# Minibinder design against a CopZ zinc binding domain-containing protein

Bacterial target: MEQIFKQCPACRTTWFDYTDFLADPCLQLIGYQALFENLTKGLFLFNHSCGTTMSITVEALQHLYSGPVYTERVIGSKKCPGLCLVKKETGPCPAECDCAYVRSIMQIVKQWQKGEICVREDAGRNLPLQR

Starting binder: QFSEEDLKEIAIDLFLTYLRRLLKKGEVKNPEDLDKIARKAFERFQEILREEGYDSPEVLKRIERIFTALKKKFKIMFKDGSFIFNLDNQ

The predicted pose of the binder on its target:
């Protein structure tokens, strides 16, 4: 069995690599849930046309970003616009903050070229629930 | 065997799915409303496991613990105000 990138638990649609997932017109990035104790375990939130909301960890997509990564946490200071406290917020962050790279990843995801327009729930391959 | 990470991934997706549905209906006003979401997500996960033949008592206890932890974490986020979805659309 080929290693998968993500499977929808409800409709069993299966994406084998991140490029298939990001290019799928049936998926839409709708938000980001920060996990401040470990930013790589934070969650990008995607709606699927089948009605399921699916999460992808920052860790799974962090390879898309190759720019500067800061180490100072500035949330709560005047330098921080507070974007990571608003789950639906997907825009870029101007602050030199340890979480800013996540927002840069979101811009890459938002700009990803999508395939054909989603008219049905048949993106990917439907497989049994993966182990 | 499902790993703990596999179970958590599915549980998170189901929890988020019901959270979004109830937010759209205006039914998430207090942290305690997250108990209903955890219960719905758990019941759905149990159905999925039963359909696949993986609904052993051991697995069900593991996912119950996962949902207990998830709702606790999301209740903290709700109280801290870091818990906002765009409710309007879809």
């Amino acid at each position: 069995m080929e290693q998968i990138f993500k499977q929808c638990p409800a409709c069993r649609t299966t994406w084998f690599d991140y490029t298939d997932f990001l290019a799928d017109p049936c998926l839409q990035l709708i938000g980001y849930q920060a996990l401040f104790e470990n930013l790589t375990k934070g969650l990008f939130l995607f709606n699927h046309s089948c009605g399921t909301t699916m999460s992808i960890t920052v860790e799974a997509l962090q390879h898309l970003y190759s720019g500067p990564v800061y180490t100072e946490r500035v949330i709560g200071s005047k330098k921080c616009p507070g974007l990571c406290l608003v789950k639906k917020e997907t825009g870029p962050c101007p602050a030199e903050c340890d979480c800013a790279y996540v927002r840069s990843i979101m811009q890459i995801v938002k700009q990803w070229q999508k395939g054909e327009i989603c008219v049905r729930e048949d993106a990917g391959r439907n497989l049994p629930l993966q182990r | 065997q499902f790993s703990e990470e596999d179970l958590k991934e599915i549980a998170i997706d189901l929890f988020l799915t019901y959270l979004r549905r109830l937010l759209k209906k205006g039914e998430v006003k207090n942290p305690e409303d997250l108990d209903k979401i955890a219960r719905k997500a758990f019941e759905r996960f149990q159905e999925i496991l039963r359909e696949e033949g993986y609904d052993s008592p051991e697995v069900l206890k593991r996912i119950e613990r996962i949902f207990t932890a998830l709702k606790k974490k999301f209740k903290i986020m709700f109280k801290d105000g870091s818990f906002i979805f765009n409710l309007d659309n879809q």

All structures and binding outcomes described here come from computation, and none has been measured.

## The helical face

The first candidate makes the edit E52R on the starting binder, which serves as the reference until a candidate outranks it. In helix 2, the binder's E52 forms a salt bridge with target R12 and lies against L129. The candidate ranks far lower. The arginine still touches R12, but now sets one positive charge beside another, and repulsion probably replaces attraction. Binder F2 also loses target L129 and R131, and binder I10 leaves P9.

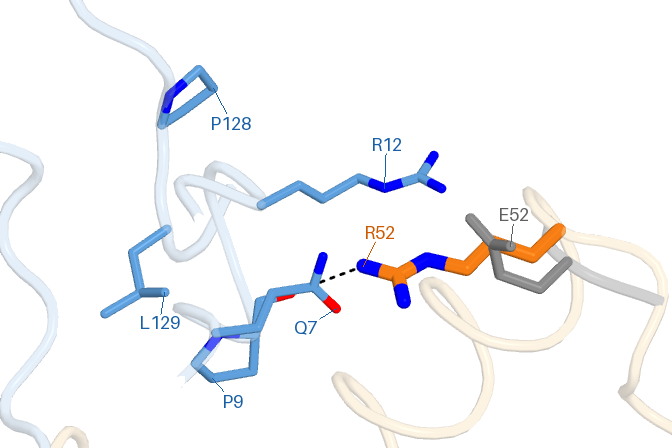
E52R near target R12, P128 and L129, with the old side chain in gray, the new one in orange and target residues in blue. These views use one predicted model apiece and draw its polar contacts as dashes; the text counts only contacts that most of the models share.

T17Y replaces a helix 1 threonine that rests on target T52 and hydrogen-bonds to the backbone of T53. The modelled interaction gets much weaker. No reliable placement of the binder emerges, so the tyrosine's contacts are unknown. A large ring may not fit where a short hydroxyl side chain meets the target's backbone.

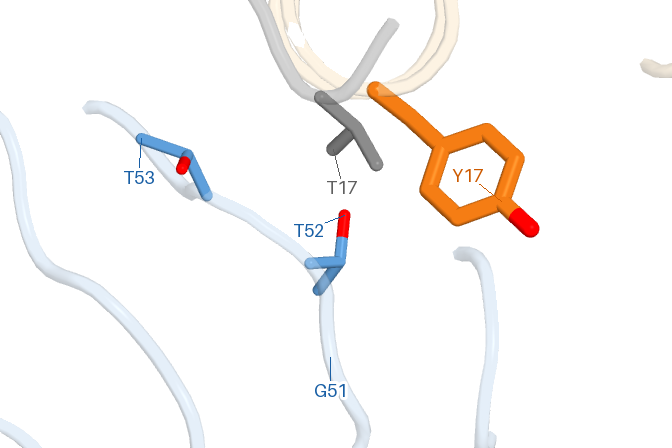
T17Y beside target G51, T52 and T53.

L14I+R44F+E51K changes binder residues that only graze target P9, A10 and R12, respectively. This candidate ranks far below the reference. Its binding position is uncertain, and no single edit can be blamed, although a lysine near R12 could be repelled.

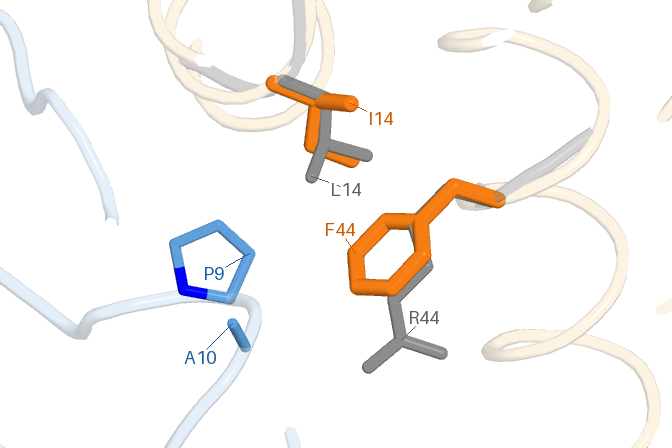
R44F and L14I, overlaid on the reference pose, near target P9 and A10.

In E52R+S82K, the binder's salt-bridge partner for R12 changes along with a loop serine that brushes target Q33, L85 and K87. The modelled interaction is much weaker. The complex cannot be placed with confidence. E52R alone causes a large drop, so the effect of S82K remains unclear.

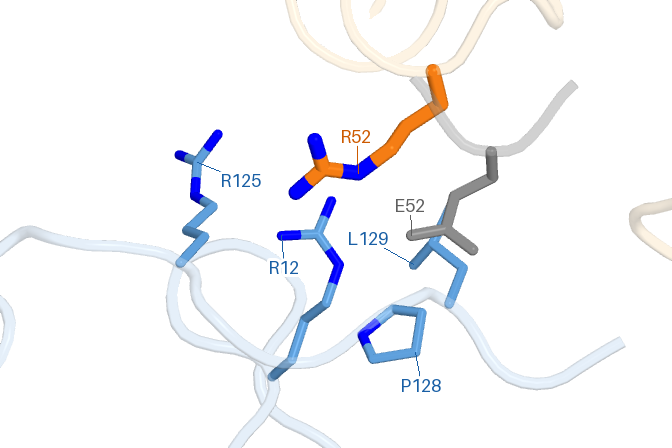
E52R with target R12, R125, P128 and L129.

Y54I edits a binder loop tyrosine that lies against R131, the target's last residue. The ranking falls sharply. Isoleucine makes no lasting contact, binder F2 loses L129 and R131, and binder I10 loses P9. An aromatic face suits arginine's flat, charged group, and this pairing may help hold the target's tail in place.

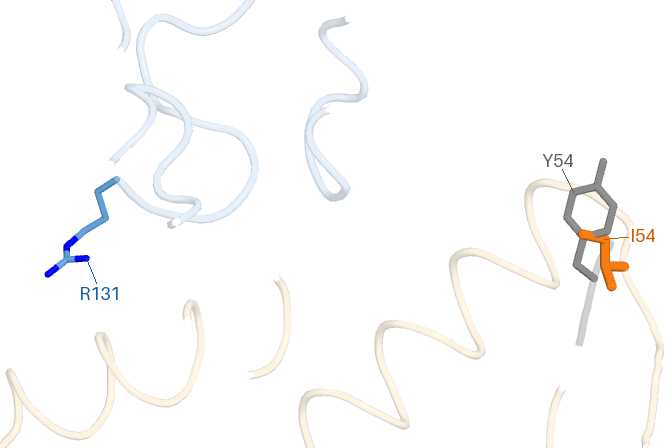
Y54I next to target R131.

R44F+E51N alters helix 2 residues that lightly touch target A10 and R12, respectively. It ranks lower. F44 settles against A10 and P128, while N51 has no consistent partner. The binder shifts, so that its Y18 and R21 meet target L129 in place of F2 and I10, and F2 also leaves R131. The new packing apparently does not make up for the rearrangement, which either edit could cause.

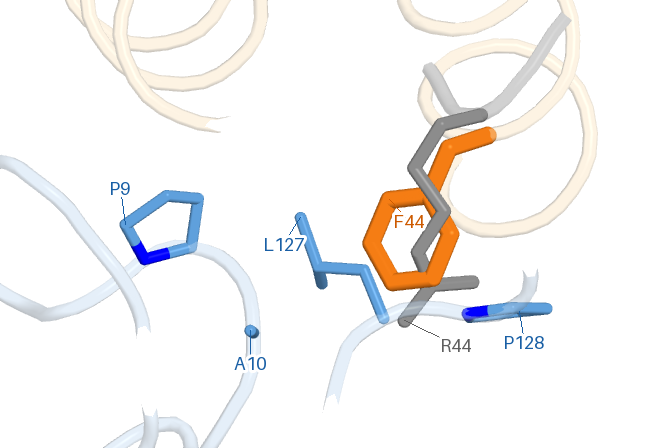
R44F among target P9, A10, L127 and P128.

D13R+F74W+F85Y spans the interface. Binder D13 forms a salt bridge with target K6, touches M54 and hydrogen-bonds to both the side chain and backbone of S55. Binder F74 just reaches target K87, and F85 rests on target L45. The modelled interaction weakens greatly, with no dependable pose. D13R is a plausible cause, since arginine would repel K6 and could not accept hydrogen bonds as aspartate does, but it is not tested alone.

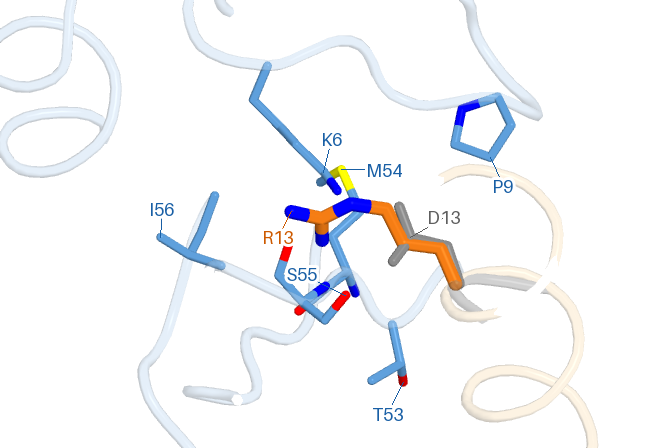
D13R, overlaid on the reference pose, near target K6, M54 and S55.

## The binder's strand and third helix

N86Y replaces an asparagine in the binder's strand that has only a glancing contact with target K88. The modelled interaction gets stronger, and this candidate becomes the reference. Y86 lies against I30 and L45, both in target strands. Its ring probably covers these nonpolar side chains better than a small amide can.

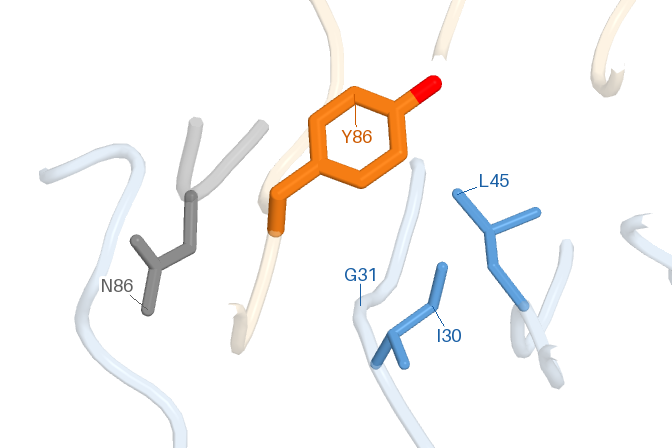
N86Y with target I30, G31 and L45, the old binder overlaid on the new pose.

L60E+K73F changes two helix 3 residues, neither in regular contact with the target. The candidate ranks higher, and both edits carry forward. Binder F73 now meets target L35, while E60 stays out of the interface. The added hydrophobic contact is the likelier explanation, though the edits are not separated.

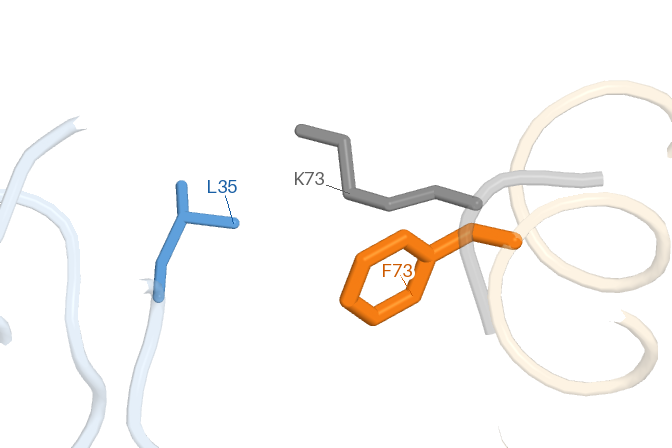
K73F beside target L35.

Next comes F74Y+S82I+F83H. In the reference, binder F74 and S82 skim target Q33, and binder F83 has no stable contact. The modelled interaction strengthens, making this the new reference. Y74 lies against Q33 and hydrogen-bonds to it, which its added hydroxyl makes possible. H83 touches target F36 and forms a backbone hydrogen bond with A34, while I82 only grazes target K87. Elsewhere, binder R21 bonds to the backbone of G51, binder F85 gains target V86 and K87, and binder D13 and L14 leave P9. The edits may together seat the binder better along the target's strand, but their individual shares are unknown.

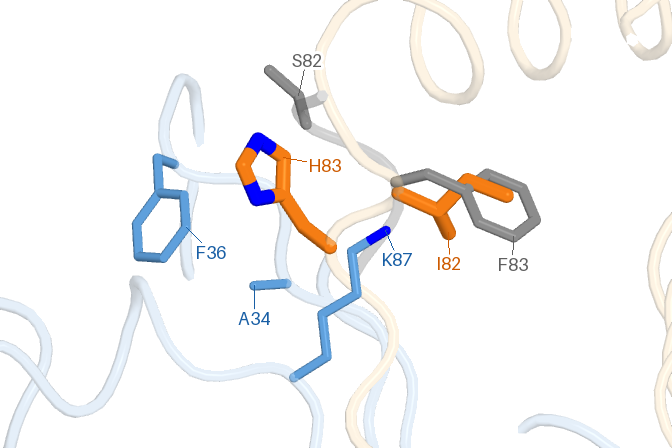
F83H and S82I near target A34, F36 and K87, the old binder overlaid on the new pose.

Q1G+Q46I+F85Q combines edits at the binder's Q1, which brushes target R131, at Q46, which has no regular contact, and at F85. In this reference, F85 pairs its backbone with target Y32 and nestles among Y32, C84, V86 and K87. The ranking is about the same, so the reference stays. Q85 keeps the backbone pairing, touches C84 and K87, and hydrogen-bonds to target R103 and the backbones of L83, V86 and E89. These polar contacts may offset the lost ring. Positions 1 and 46 remain peripheral.

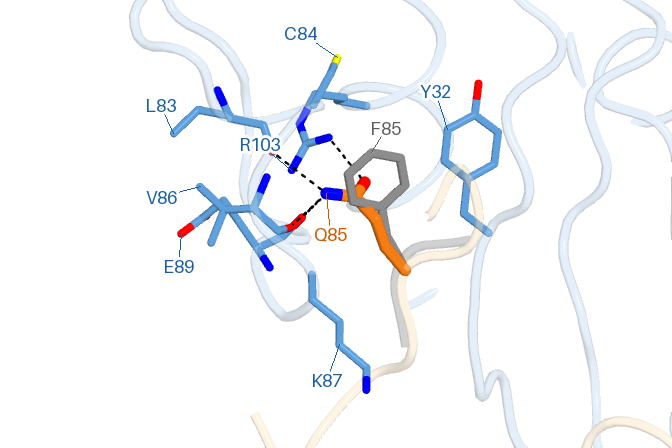
F85Q among target Y32, L83, C84, V86, K87, E89 and R103.

R20S+I82T+H83F edits binder R20, which lies on target I30; I82, which skims target K87; and H83, which contacts A34 and F36. The modelled interaction gets weaker. S20 barely reaches target T53, T82 and F83 only brush the loop around target K87, and the contacts with A34 and F36 disappear. Binder I84 also loses Q33, and binder F85 loses its backbone bond to Y32. Looser strand pairing could explain the drop, though it cannot be assigned to one edit.

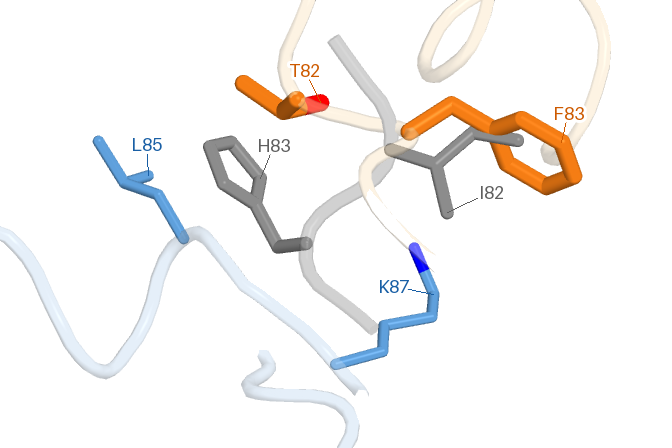
H83F and I82T near target L85 and K87, the old binder overlaid on the new pose.

F85Q alone replaces the binder ring that sits among target Y32, C84, V86 and K87. The modelled interaction is essentially unchanged, and the edit is not kept. Glutamine again preserves the backbone bond to Y32 and hydrogen-bonds to target R103 and the backbones of L83 and V86, while binder H83 loses F36. This site seems to accept either aromatic packing or an amide that satisfies its polar groups.

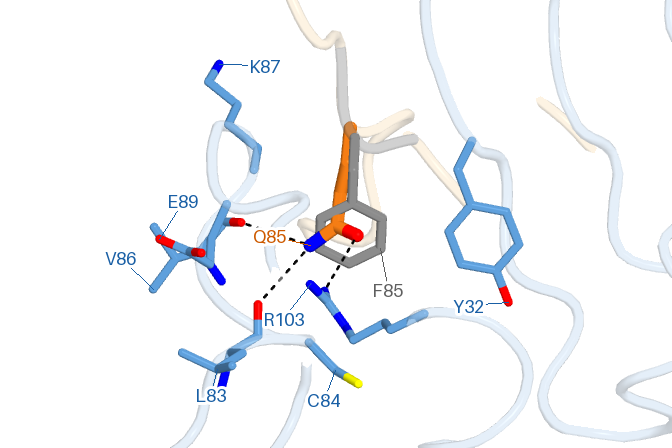
F85Q with target Y32, L83, V86, K87 and R103.

L87A shortens a binder leucine that touches target L29, I30, T90 and K110 and shares a backbone hydrogen bond with I30. The candidate ranks about level with the reference, which is retained. Alanine gives up the packing but keeps the backbone bond, while binder D6 gains R131 and L14 gains P9. The backbone may matter more here than the side chain.

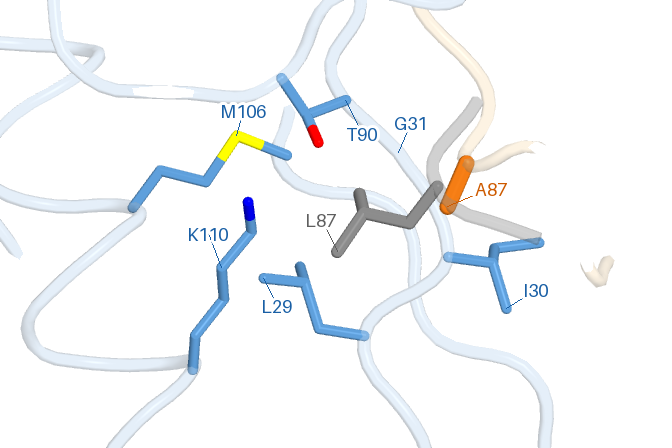
L87A near target L29, I30, T90 and K110.

## The binder's second helix

K36E reverses the charge of a binder residue with no persistent target contact. The ranking hardly moves, and K36 stays. Glutamate finds no partner either, so this position is probably too remote for its charge to matter.

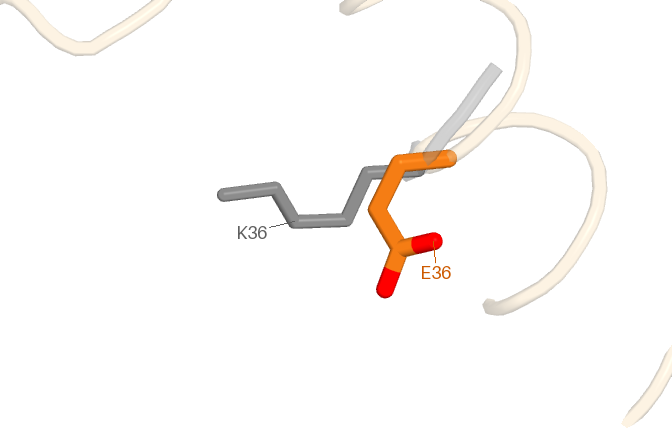
K36E, with no target residue close enough to be drawn.

I48Y+E52Y+M77E changes binder I48, which rests on target P9; E52, which pairs with R12 and both touches L129 and bonds to its backbone; and helix 3's M77, which lies against Q33. The candidate ranks much lower. Y48 hydrogen-bonds to target Q7 and E77 forms a salt bridge with target K87, but Y52 merely touches R12. The binder shifts, with its F2 leaving the target's tail and I10 leaving P9. Losing the charge at position 52 probably contributes, as it would with E52R, though the other edits may also hurt.

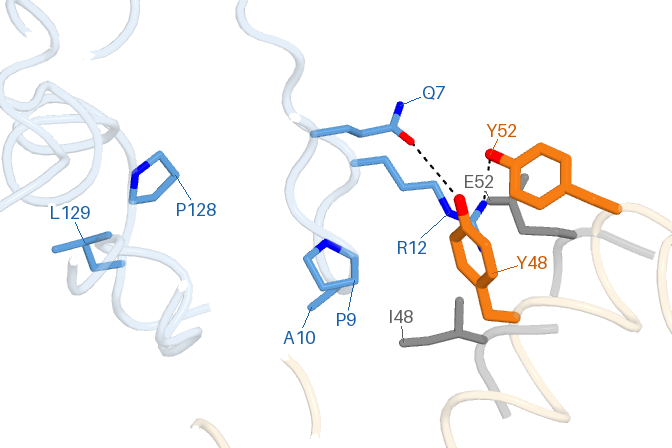
E52Y and I48Y near target Q7, P9, R12 and L129.

I48A trims the binder isoleucine that covers target P9. The modelled interaction weakens, and the edit is dropped. Alanine contacts L129 instead. Binder E9 and D13 gain packing on K6 and P9, respectively, but F2 loses R131, I10 loses L129 and L16 loses T53. Isoleucine's bulk likely fills the space against the proline and helps position its neighbours.

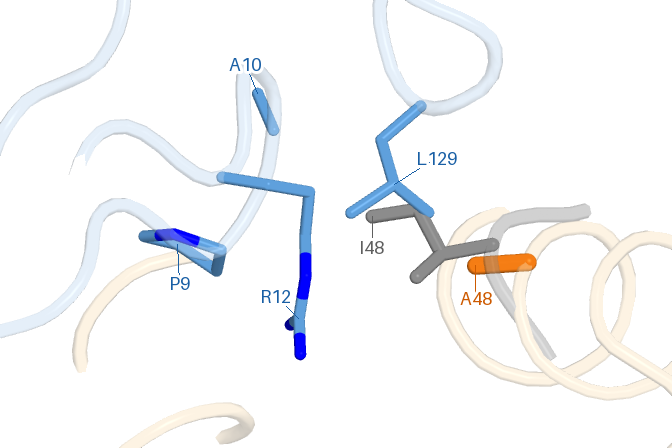
I48A near target P9, A10, R12 and L129.

## The interface as a whole

The best design carries L60E+K73F+F74Y+S82I+F83H+N86Y. It ranks far above the starting binder, and its interface is predicted with confidence.

Final binder: QFSEEDLKEIAIDLFLTYLRRLLKKGEVKNPEDLDKIARKAFERFQEILREEGYDSPEVEKRIERIFTALKKFYKIMFKDGIHIFYLDNQ

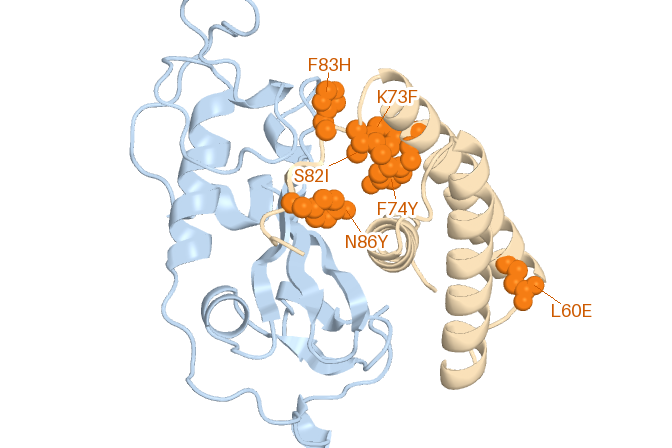
The final complex, with the target in pale blue, the binder in pale orange and side chains that differ from the start as orange spheres.

On the helical face, the predictions favor acidic residues opposite the target's positive charges: binder E52 and E51 at R12, and D13 and E9 at K6. The evidence is most direct for E52. They also favor a small hydrogen-bonding residue at binder position 17, a hydrophobic residue of isoleucine's size at 48 against target P9, and tyrosine at 54 against target R131. Binder F2 and I10 complete the packing on the target's tail and P9.

Along the strand, the predictions favor an aromatic residue at binder position 86 over target I30, and intact backbone pairing from binder positions 83, 85 and 87 to target A34, Y32 and I30. Binder F73 at L35, Y74 at Q33 and H83 at F36 belong to the favored design, though each arrives with other edits. Position 85 tolerates phenylalanine or glutamine, and 87 leucine or alanine.

The changes to avoid, going by these predictions, are positive charge facing R12 and probably K6, a bulky ring at binder position 17, smaller aliphatic replacements for I48 or Y54, and edits that disrupt the strand pairing or pull the binder off the target's tail.